Redesigning a minibinder against Giardia prefoldin subunit 3

The target was prefoldin subunit 3 from Giardia intestinalis: MASYQKELPADCFEHVLSDEYNTRKIPRAEYIEDIADFVKQHGGDAAAAITALQEKLQKYSFMLDVVQKQKNSLVGSTADLRENLDLIDYLEKQESVFEARYELAAGVYAKVMIPKSDQVSLWLGSHVMVEFPHGEARSLLKKNLDDAEQSITEMVRNLQFIKEQITMIEVSISRVFNWDVQRIKSSGDIIE

The starting design was a 64-residue minibinder: MRRRRRFRLRNRNGDPLYVYLSGIRFARDADGNEVAYAHITVRDADGRKVGEFFFKAEDLFFEQ

In silico complex, binder last:
Amino acid sequence: MASYQKELPADCFEHVLSDEYNTRKIPRAEYIEDIADFVKQHGGDAAAAITALQEKLQKYSFMLDVVQKQKNSLVGSTADLRENLDLIDYLEKQESVFEARYELAAGVYAKVMIPKSDQVSLWLGSHVMVEFPHGEARSLLKKNLDDAEQSITEMVRNLQFIKEQITMIEVSISRVFNWDVQRIKSSGDIIE
Amino acid sequence: MRRRRRFRLRNRNGDPLYVYLSGIRFARDADGNEVAYAHITVRDADGRKVGEFFFKAEDLFFEQ
Repeated sequence: MASYQKELPADCFEHVLSDEYNTRKIPRAEYIEDIADFVKQHGGDAAAAITALQEKLQKYSFMLDVVQKQKNSLVGSTADLRENLDLIDYLEKQESVFEARYELAAGVYAKVMIPKSDQVSLWLGSHVMVEFPHGEARSLLKKNLDDAEQSITEMVRNLQFIKEQITMIEVSISRVFNWDVQRIKSSGDIIE
Repeated sequence: MRRRRRFRLRNRNGDPLYVYLSGIRFARDADGNEVAYAHITVRDADGRKVGEFFFKAEDLFFEQ
């Protein structure tokens, strides 16, 4: 009794994720309807067909790594933004002068006094520092946090889309392999 | 009668935070002038940095 493998429906992957999950316009991995024809396009060599699919799989895996690293970096930035927002709230609640410690030598500290201020200085990059009232500083950091969170959501969706393409290619590789094994058995070829 | 209120920074859980003058950073202000800013870092009880902020260095003073 010969075994067979059920083929996935041609549209099975189209119902998982919509184009909104692919704002980076990454090419879709196409479902291979006719394995024999696909192998023929590669010189009738199943190993060459699998190699071509493996090369494409490596490109998607690289894209996955790039987006994952970008997302991880931005997640770290949002943690920093949240900490600074909390700090602004604490600074705004100051009613009087508060002290800081300054290390004069190992284990020797002096007190430095910081007067109450209605403003906080924010480093904007490119060697620029700008003073803001606490409310404006909070609004700016909160906007940056919200923008970063939206970008993270988009990156999560892009990662899901890329993973779907990787799965499609892995299935295609398996289908080519199983087709070739079955072809060899049916033809009586010697298998090594 | 003068009341000197010491401010102690605390996180959301009420745990103390410690404030340090970590150094001086030079940067341009909004008018393009080079200004010295005091770099203030905030650490928790375990010494972990939990935040930072800046004030013009000229506004700091030392206890006599």

The site combined a target helix bearing Asp86, Leu87, Tyr90 and Leu91 with strands presenting hydrophobic side chains, from Phe98, Val112 and Ile114 to Trp123 and Met129. The binder covered it with three strands and their loops, pairing its backbone with the target's at Arg101, Met113, Ser121, His127 and Met129. Below, residues numbered 80 or higher are the target's, and the rest are the binder's.

Nothing was measured; all structures and effects on binding are a model's predictions. Each mutant was made from, and compared with, the best design so far, called the template.

Leu9Pro/Phe55Gln left predicted binding about the same and was not kept. Loop residue 9 lost its contact with Tyr90, while residue 55, on the third strand, traded packing against Ile114 for a hydrogen bond to the Pro115 backbone. Binder Phe7 settled against Tyr90, perhaps compensating for the leucine.

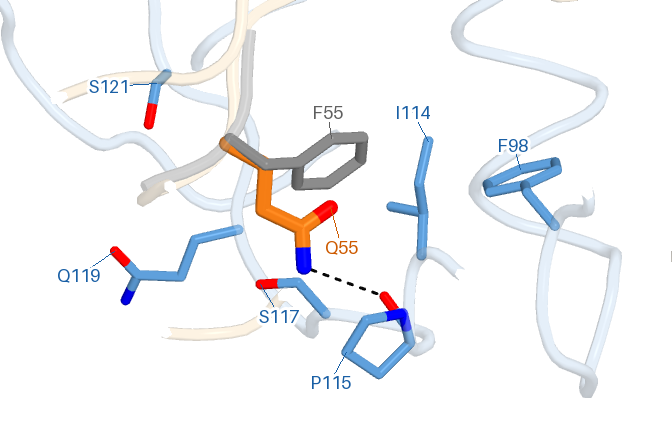
Phe55Gln near Ile114 and Pro115, with the old side chain gray, the new one orange and target residues blue. Each close-up shows one of several predicted models, with close polar atoms joined by dashes; the text counts only contacts that most of the models share.

Ala30Asp/Leu60Val also made little difference in silico, so the template stood. Loop residue 30 gave up only a glancing contact with Met129. Leu60 had reached both Val112 and Ile114; the shorter valine kept Ile114, apparently enough hydrophobic contact for this loop.

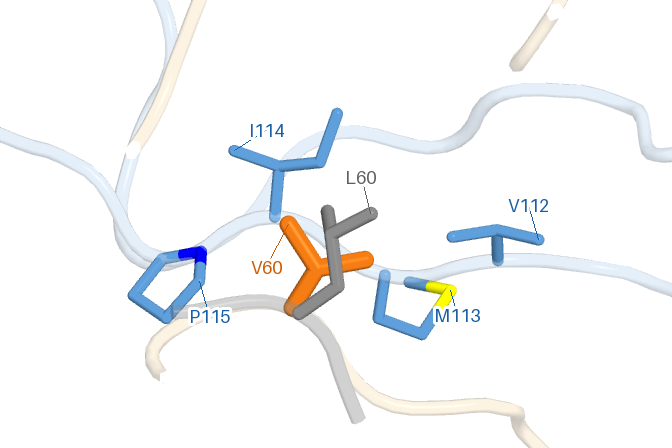
Leu60Val beside target Val112 and Ile114.

Phe7Glu/Val19Pro was a far better predicted binder and became the template. Phe7 had rested on Gln94 and Phe98, whereas glutamate lay along Glu95 and Ser96, hydrogen bonding to the Glu95 backbone despite the like charge and pairing its own backbone with Val97. On the first strand, proline kept valine's Ala100 contact and backbone bond to Arg101, and added packing on Phe98. Its ring may also have stiffened the strand, but the credit could not be divided between the changes.

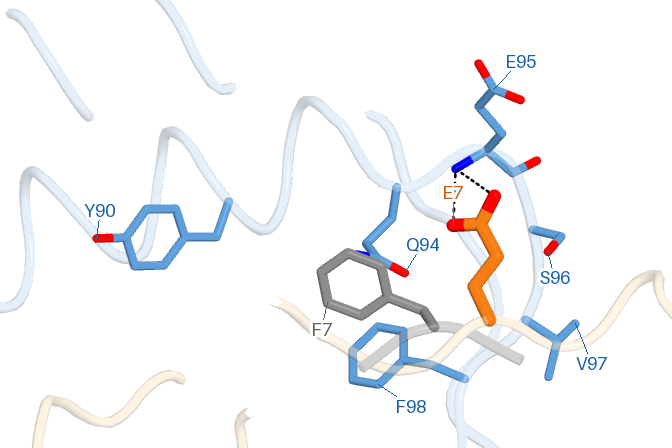
Phe7Glu among target Gln94, Glu95, Ser96, Val97 and Phe98.

With Arg5Glu/Glu52Arg, expected affinity hardly moved, and neither change was retained. Loop residue 5 lost its backbone hydrogen bond to Ser96. On the third strand, Arg52 kept the backbone bond to Asn84 and added a salt bridge to Asp80. Such charge pairs often yield little, since water competes for both partners.

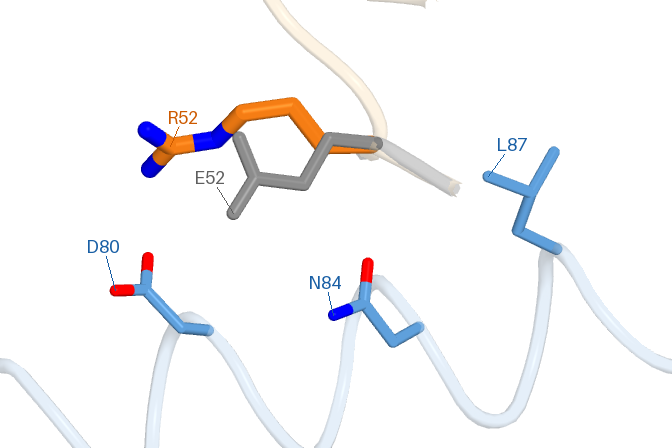
Glu52Arg with target Asp80, Asn84 and Leu87.

Val42Leu/Leu60Gln was far less likely to bind, by the model, and was discarded. Val42, on the second strand, had touched Leu87, and Leu60 had touched Val112. The mutant could not be placed reliably, so its contacts were unknown. Crowding at the helix or a polar amide on a hydrophobic surface could have been responsible.

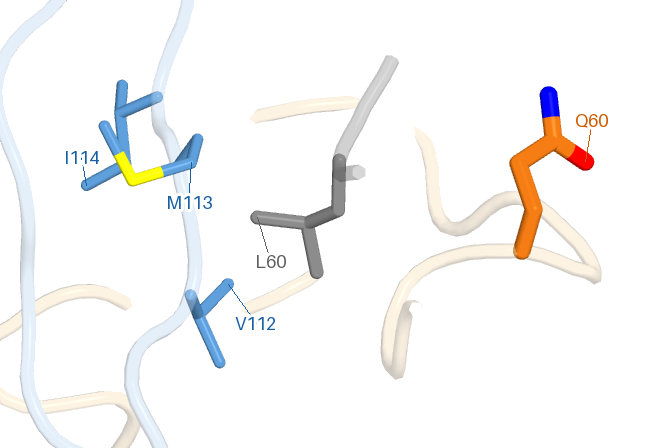
Leu60Gln laid onto the template's pose, near target Val112, Met113 and Ile114.

Pro19Val/Phe62Asp underperformed badly in silico and was dropped. Pro19 had lain against Phe98 and Ala100, and Phe62, in the C-terminal loop, against Val112. Again no trustworthy complex emerged, though a carboxylate would be a poor substitute for a ring covering a valine.

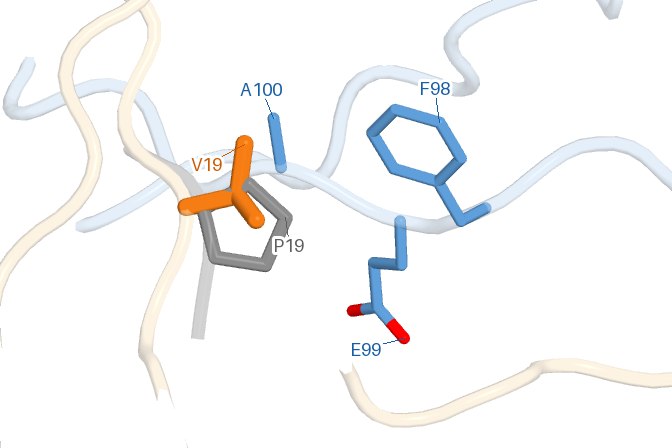
Pro19Val near target Phe98, Glu99 and Ala100.

Predicted binding was weaker for Glu52Thr/Phe54Lys, and the template stayed. Both changes lay on the third strand. Thr52 lost the backbone bond to Asn84 and only grazed Leu87. Lys54 still reached Met129 and hydrogen bonded to Ser121, but lost phenylalanine's packing and backbone pairing with that serine, suggesting a less well seated strand.

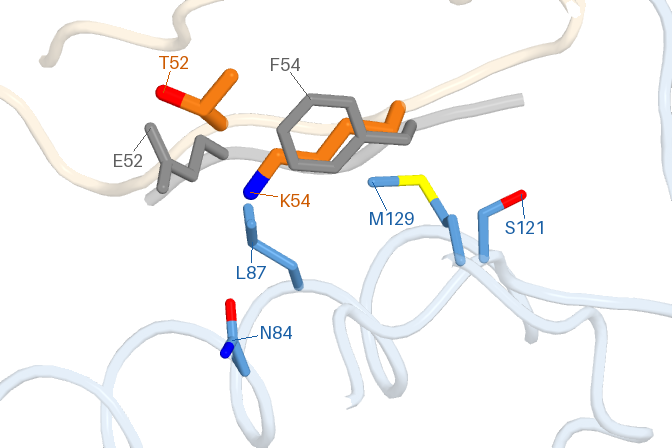
Glu52Thr/Phe54Lys with target Asn84, Leu87, Ser121 and Met129.

Tyr20Asn/Lys56Ser was expected to reduce affinity and was set aside. Tyr20, on the first strand, had leaned on Arg101, and Lys56, on the third, on Glu131. Both replacements scarcely reached those partners, so lost side-chain length was a plausible cause.

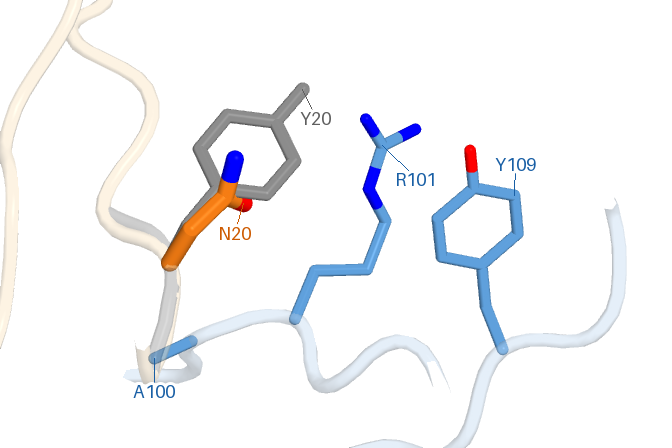
Tyr20Asn beside target Ala100, Arg101 and Tyr109.

Phe53Trp/Glu63Phe gave a much poorer predicted binder and went no further. On the third strand, tryptophan kept Leu87, Leu91 and Phe98 and added Ile114 and Val120, while tail residue 63 added Lys111 to its Met113 contact. Elsewhere, binder Glu34 lost its packing on His127 and Tyr37 its hydrogen bond to Glu131. The local gains did not explain the result; extra bulk may have shifted the binder.

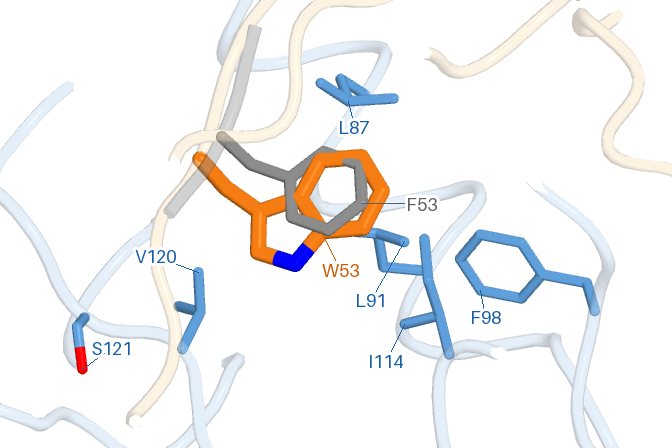
Phe53Trp among target Leu87, Leu91, Phe98, Ile114 and Val120.

For Arg28Glu/Phe62Lys, predicted binding was far weaker, and the template remained. On the first strand, Glu28 preserved the backbone pairing with His127 and Met129 but lost arginine's packing on His127, which binder Glu34 also released. Lys62 abandoned Val112. Either charge at 62 had now accompanied a large loss, suggesting a need for a hydrophobic residue, although neither was tried alone.

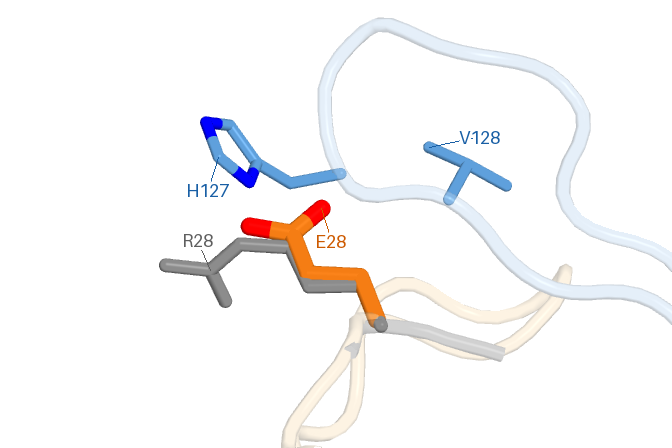
Arg28Glu next to target His127 and Val128.

Pro19Val/Val50Leu underperformed the template in silico and was not adopted. Valine made the same contacts as proline with Phe98, Ala100 and Arg101, and residue 50, on the third strand, only skimmed the helix before and after. These contacts left the loss unexplained, but a second setback on removing proline hinted that its rigidity mattered.

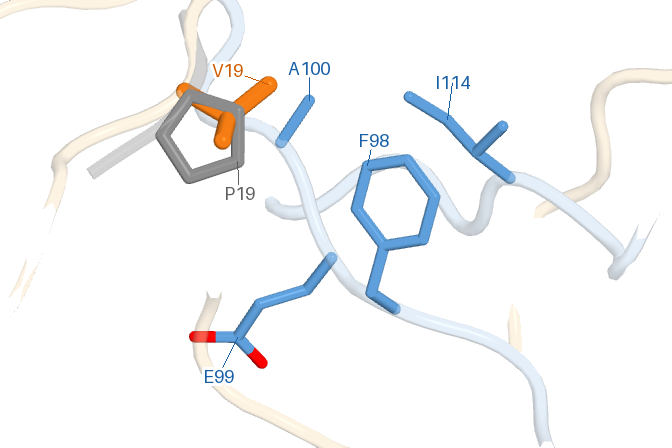
Pro19Val with target Phe98, Ala100 and Ile114.

Arg8Met/Ala27Gly was expected to reduce affinity sharply and was rejected. Loop residue 8 lost only a marginal contact with Gln94. Ala27, on the first strand, had sat against Trp123 and Met129, whereas glycine merely brushed Trp123 and His127. Binder Arg28 and Glu34 also stopped packing on His127. Removing the methyl group and freeing the backbone may have loosened this whole region.

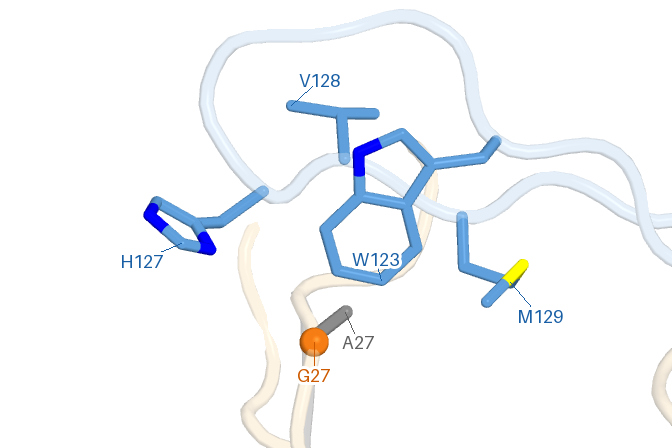
Ala27Gly facing target Trp123, His127 and Met129.

Leu21Ile/Ala57Arg outperformed the template in silico and replaced it. On the first strand, isoleucine kept leucine's backbone bond to Arg101 and its packing on Tyr102 and Val112. Loop residue 57 made no lasting contact in either form. Elsewhere, packing appeared on Tyr90, Pro115 and Val128, while binder Phe54 left Ser121. No direct contact accounted for the gain, though isoleucine's preference for strands may have helped.

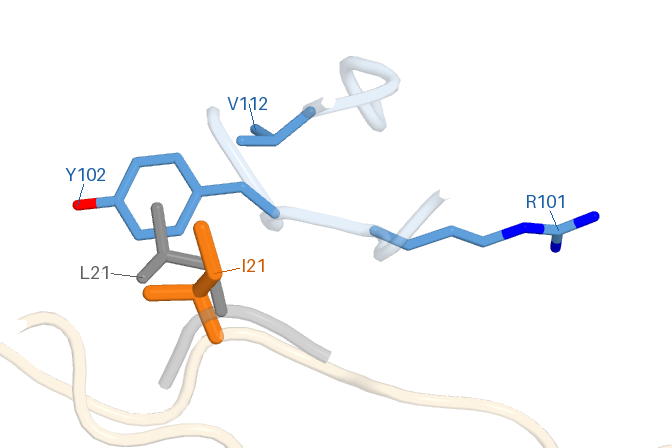
Leu21Ile with target Arg101, Tyr102 and Val112.

Tyr37Trp/Glu63Lys was about as likely to bind as the new template, by the model, and was not kept. On the second strand, tryptophan held Ser121 and Met129 but replaced tyrosine's hydrogen bond to Glu131 with packing. Lys63 kept Met113 and gained backbone pairing with Lys111 and a salt bridge to Glu99. Binder Arg6 lost its own bridge to Glu99, so the exchanges may have cancelled.

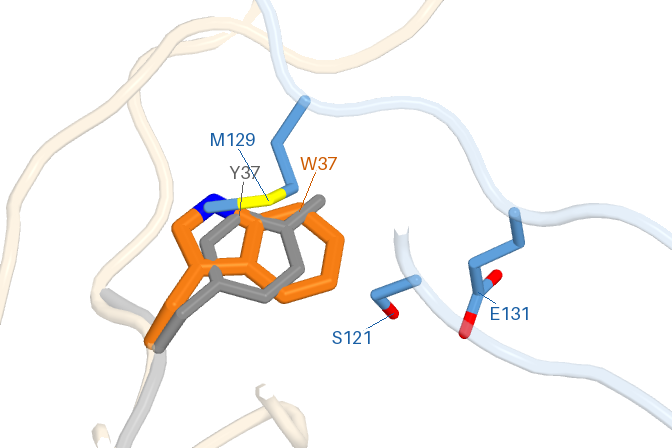
Tyr37Trp against target Ser121, Met129 and Glu131.

Ala27Val/Arg28Trp made a poorer predicted binder and was dropped. Valine retained Trp123 and Met129 but lost Val128. Trp28 came away from the target, giving up both the His127 packing and the backbone pairing with His127 and Met129. That lost pairing seemed the likeliest cost, though either change could have caused it.

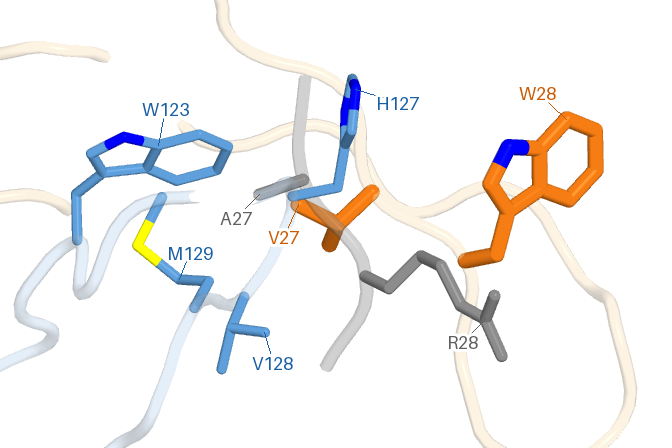
Ala27Val/Arg28Trp near target Trp123, His127, Val128 and Met129.

Leu9Ala/Arg25Phe greatly weakened predicted binding, leaving the template in place. Leu9 had by now engaged Tyr90, Gln94 and Phe98, and alanine reached only Tyr90. On the first strand, Phe25 kept arginine's Trp123 contact and added Met129. Proline at 9 had been tolerated earlier, so either the leucine had grown more important with its added contacts or the change at 25 did unseen harm.

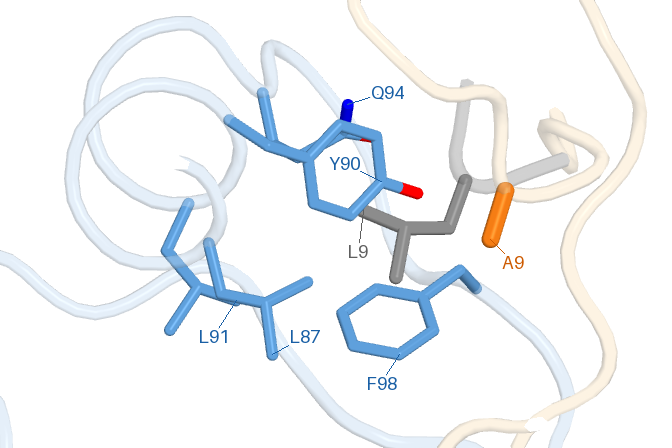
Leu9Ala beside target Tyr90, Gln94 and Phe98.

Expected affinity was essentially unchanged by Ala27Met/Phe54His, which was not carried forward. Methionine stayed on Trp123 and Met129 and exchanged Val128 for His127, suggesting room for a flexible side chain. Histidine preserved phenylalanine's Met129 contact, so a smaller, more polar ring seemed adequate.

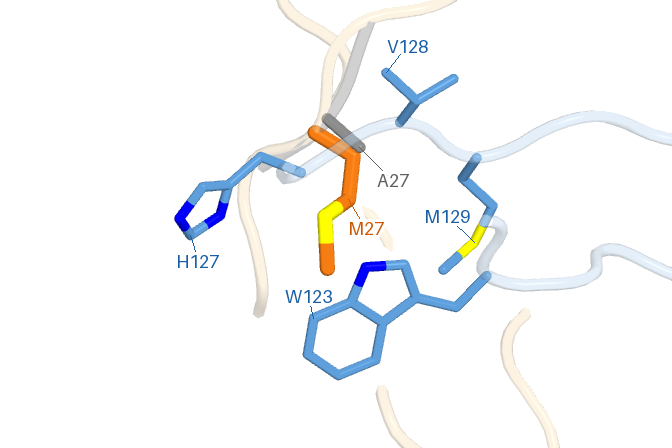
Ala27Met among target Trp123, His127, Val128 and Met129.

Phe61Ile/Phe62Trp roughly matched the template in silico and did not replace it. In the C-terminal loop, Ile61 kept the backbone pairing and packing with Met113 while trading Val97 for Pro115. Trp62 still covered Val112 and touched Tyr102 instead of Ala110. Hydrophobic character appeared to count for more here than exact shape.

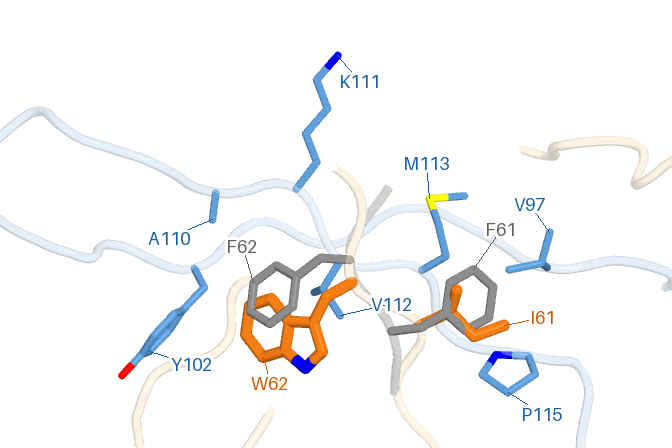
Phe61Ile/Phe62Trp with target Val97, Tyr102, Val112, Met113 and Pro115.

The best design overall, a far better predicted binder than the start and one with a confidently modelled interface, carried Phe7Glu/Val19Pro/Leu21Ile/Ala57Arg: MRRRRRERLRNRNGDPLYPYISGIRFARDADGNEVAYAHITVRDADGRKVGEFFFKREDLFFEQ

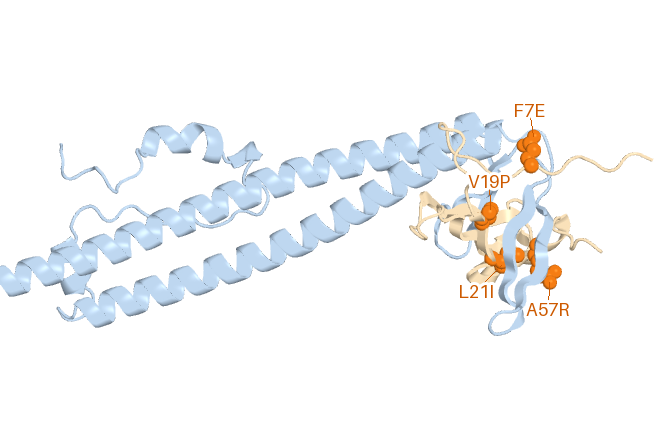
The final complex, with the target pale blue, the binder pale orange and the side chains that differ from the start as orange spheres.

For this target, the predictions favor a binder that pairs its backbone with Val97, Arg101, Met113, His127 and Met129 and covers the neighboring hydrophobic surfaces. They favor glutamate at binder position 7 together with proline at 19, and isoleucine at 21 together with arginine at 57. Leu9 and Phe53 cover the helix and Phe98, while positions 60 to 62 suit hydrophobic residues along Val112 to Ile114, with an aromatic ring at 62. Alanine or methionine at 27 fits Trp123 and Met129, and the long side chains of Tyr20, Arg28 and Lys56 reach Arg101, His127 and Glu131.

Because changes came in pairs, the warnings about single positions are inferences. The predictions disfavor charge at 62, glutamine at 60, glycine at 27, a return to valine at 19, replacement of Arg28 and extra bulk at 53. Added contacts or salt bridges were not enough to improve predicted binding, so preserving backbone pairing and existing packing appears the safer priority.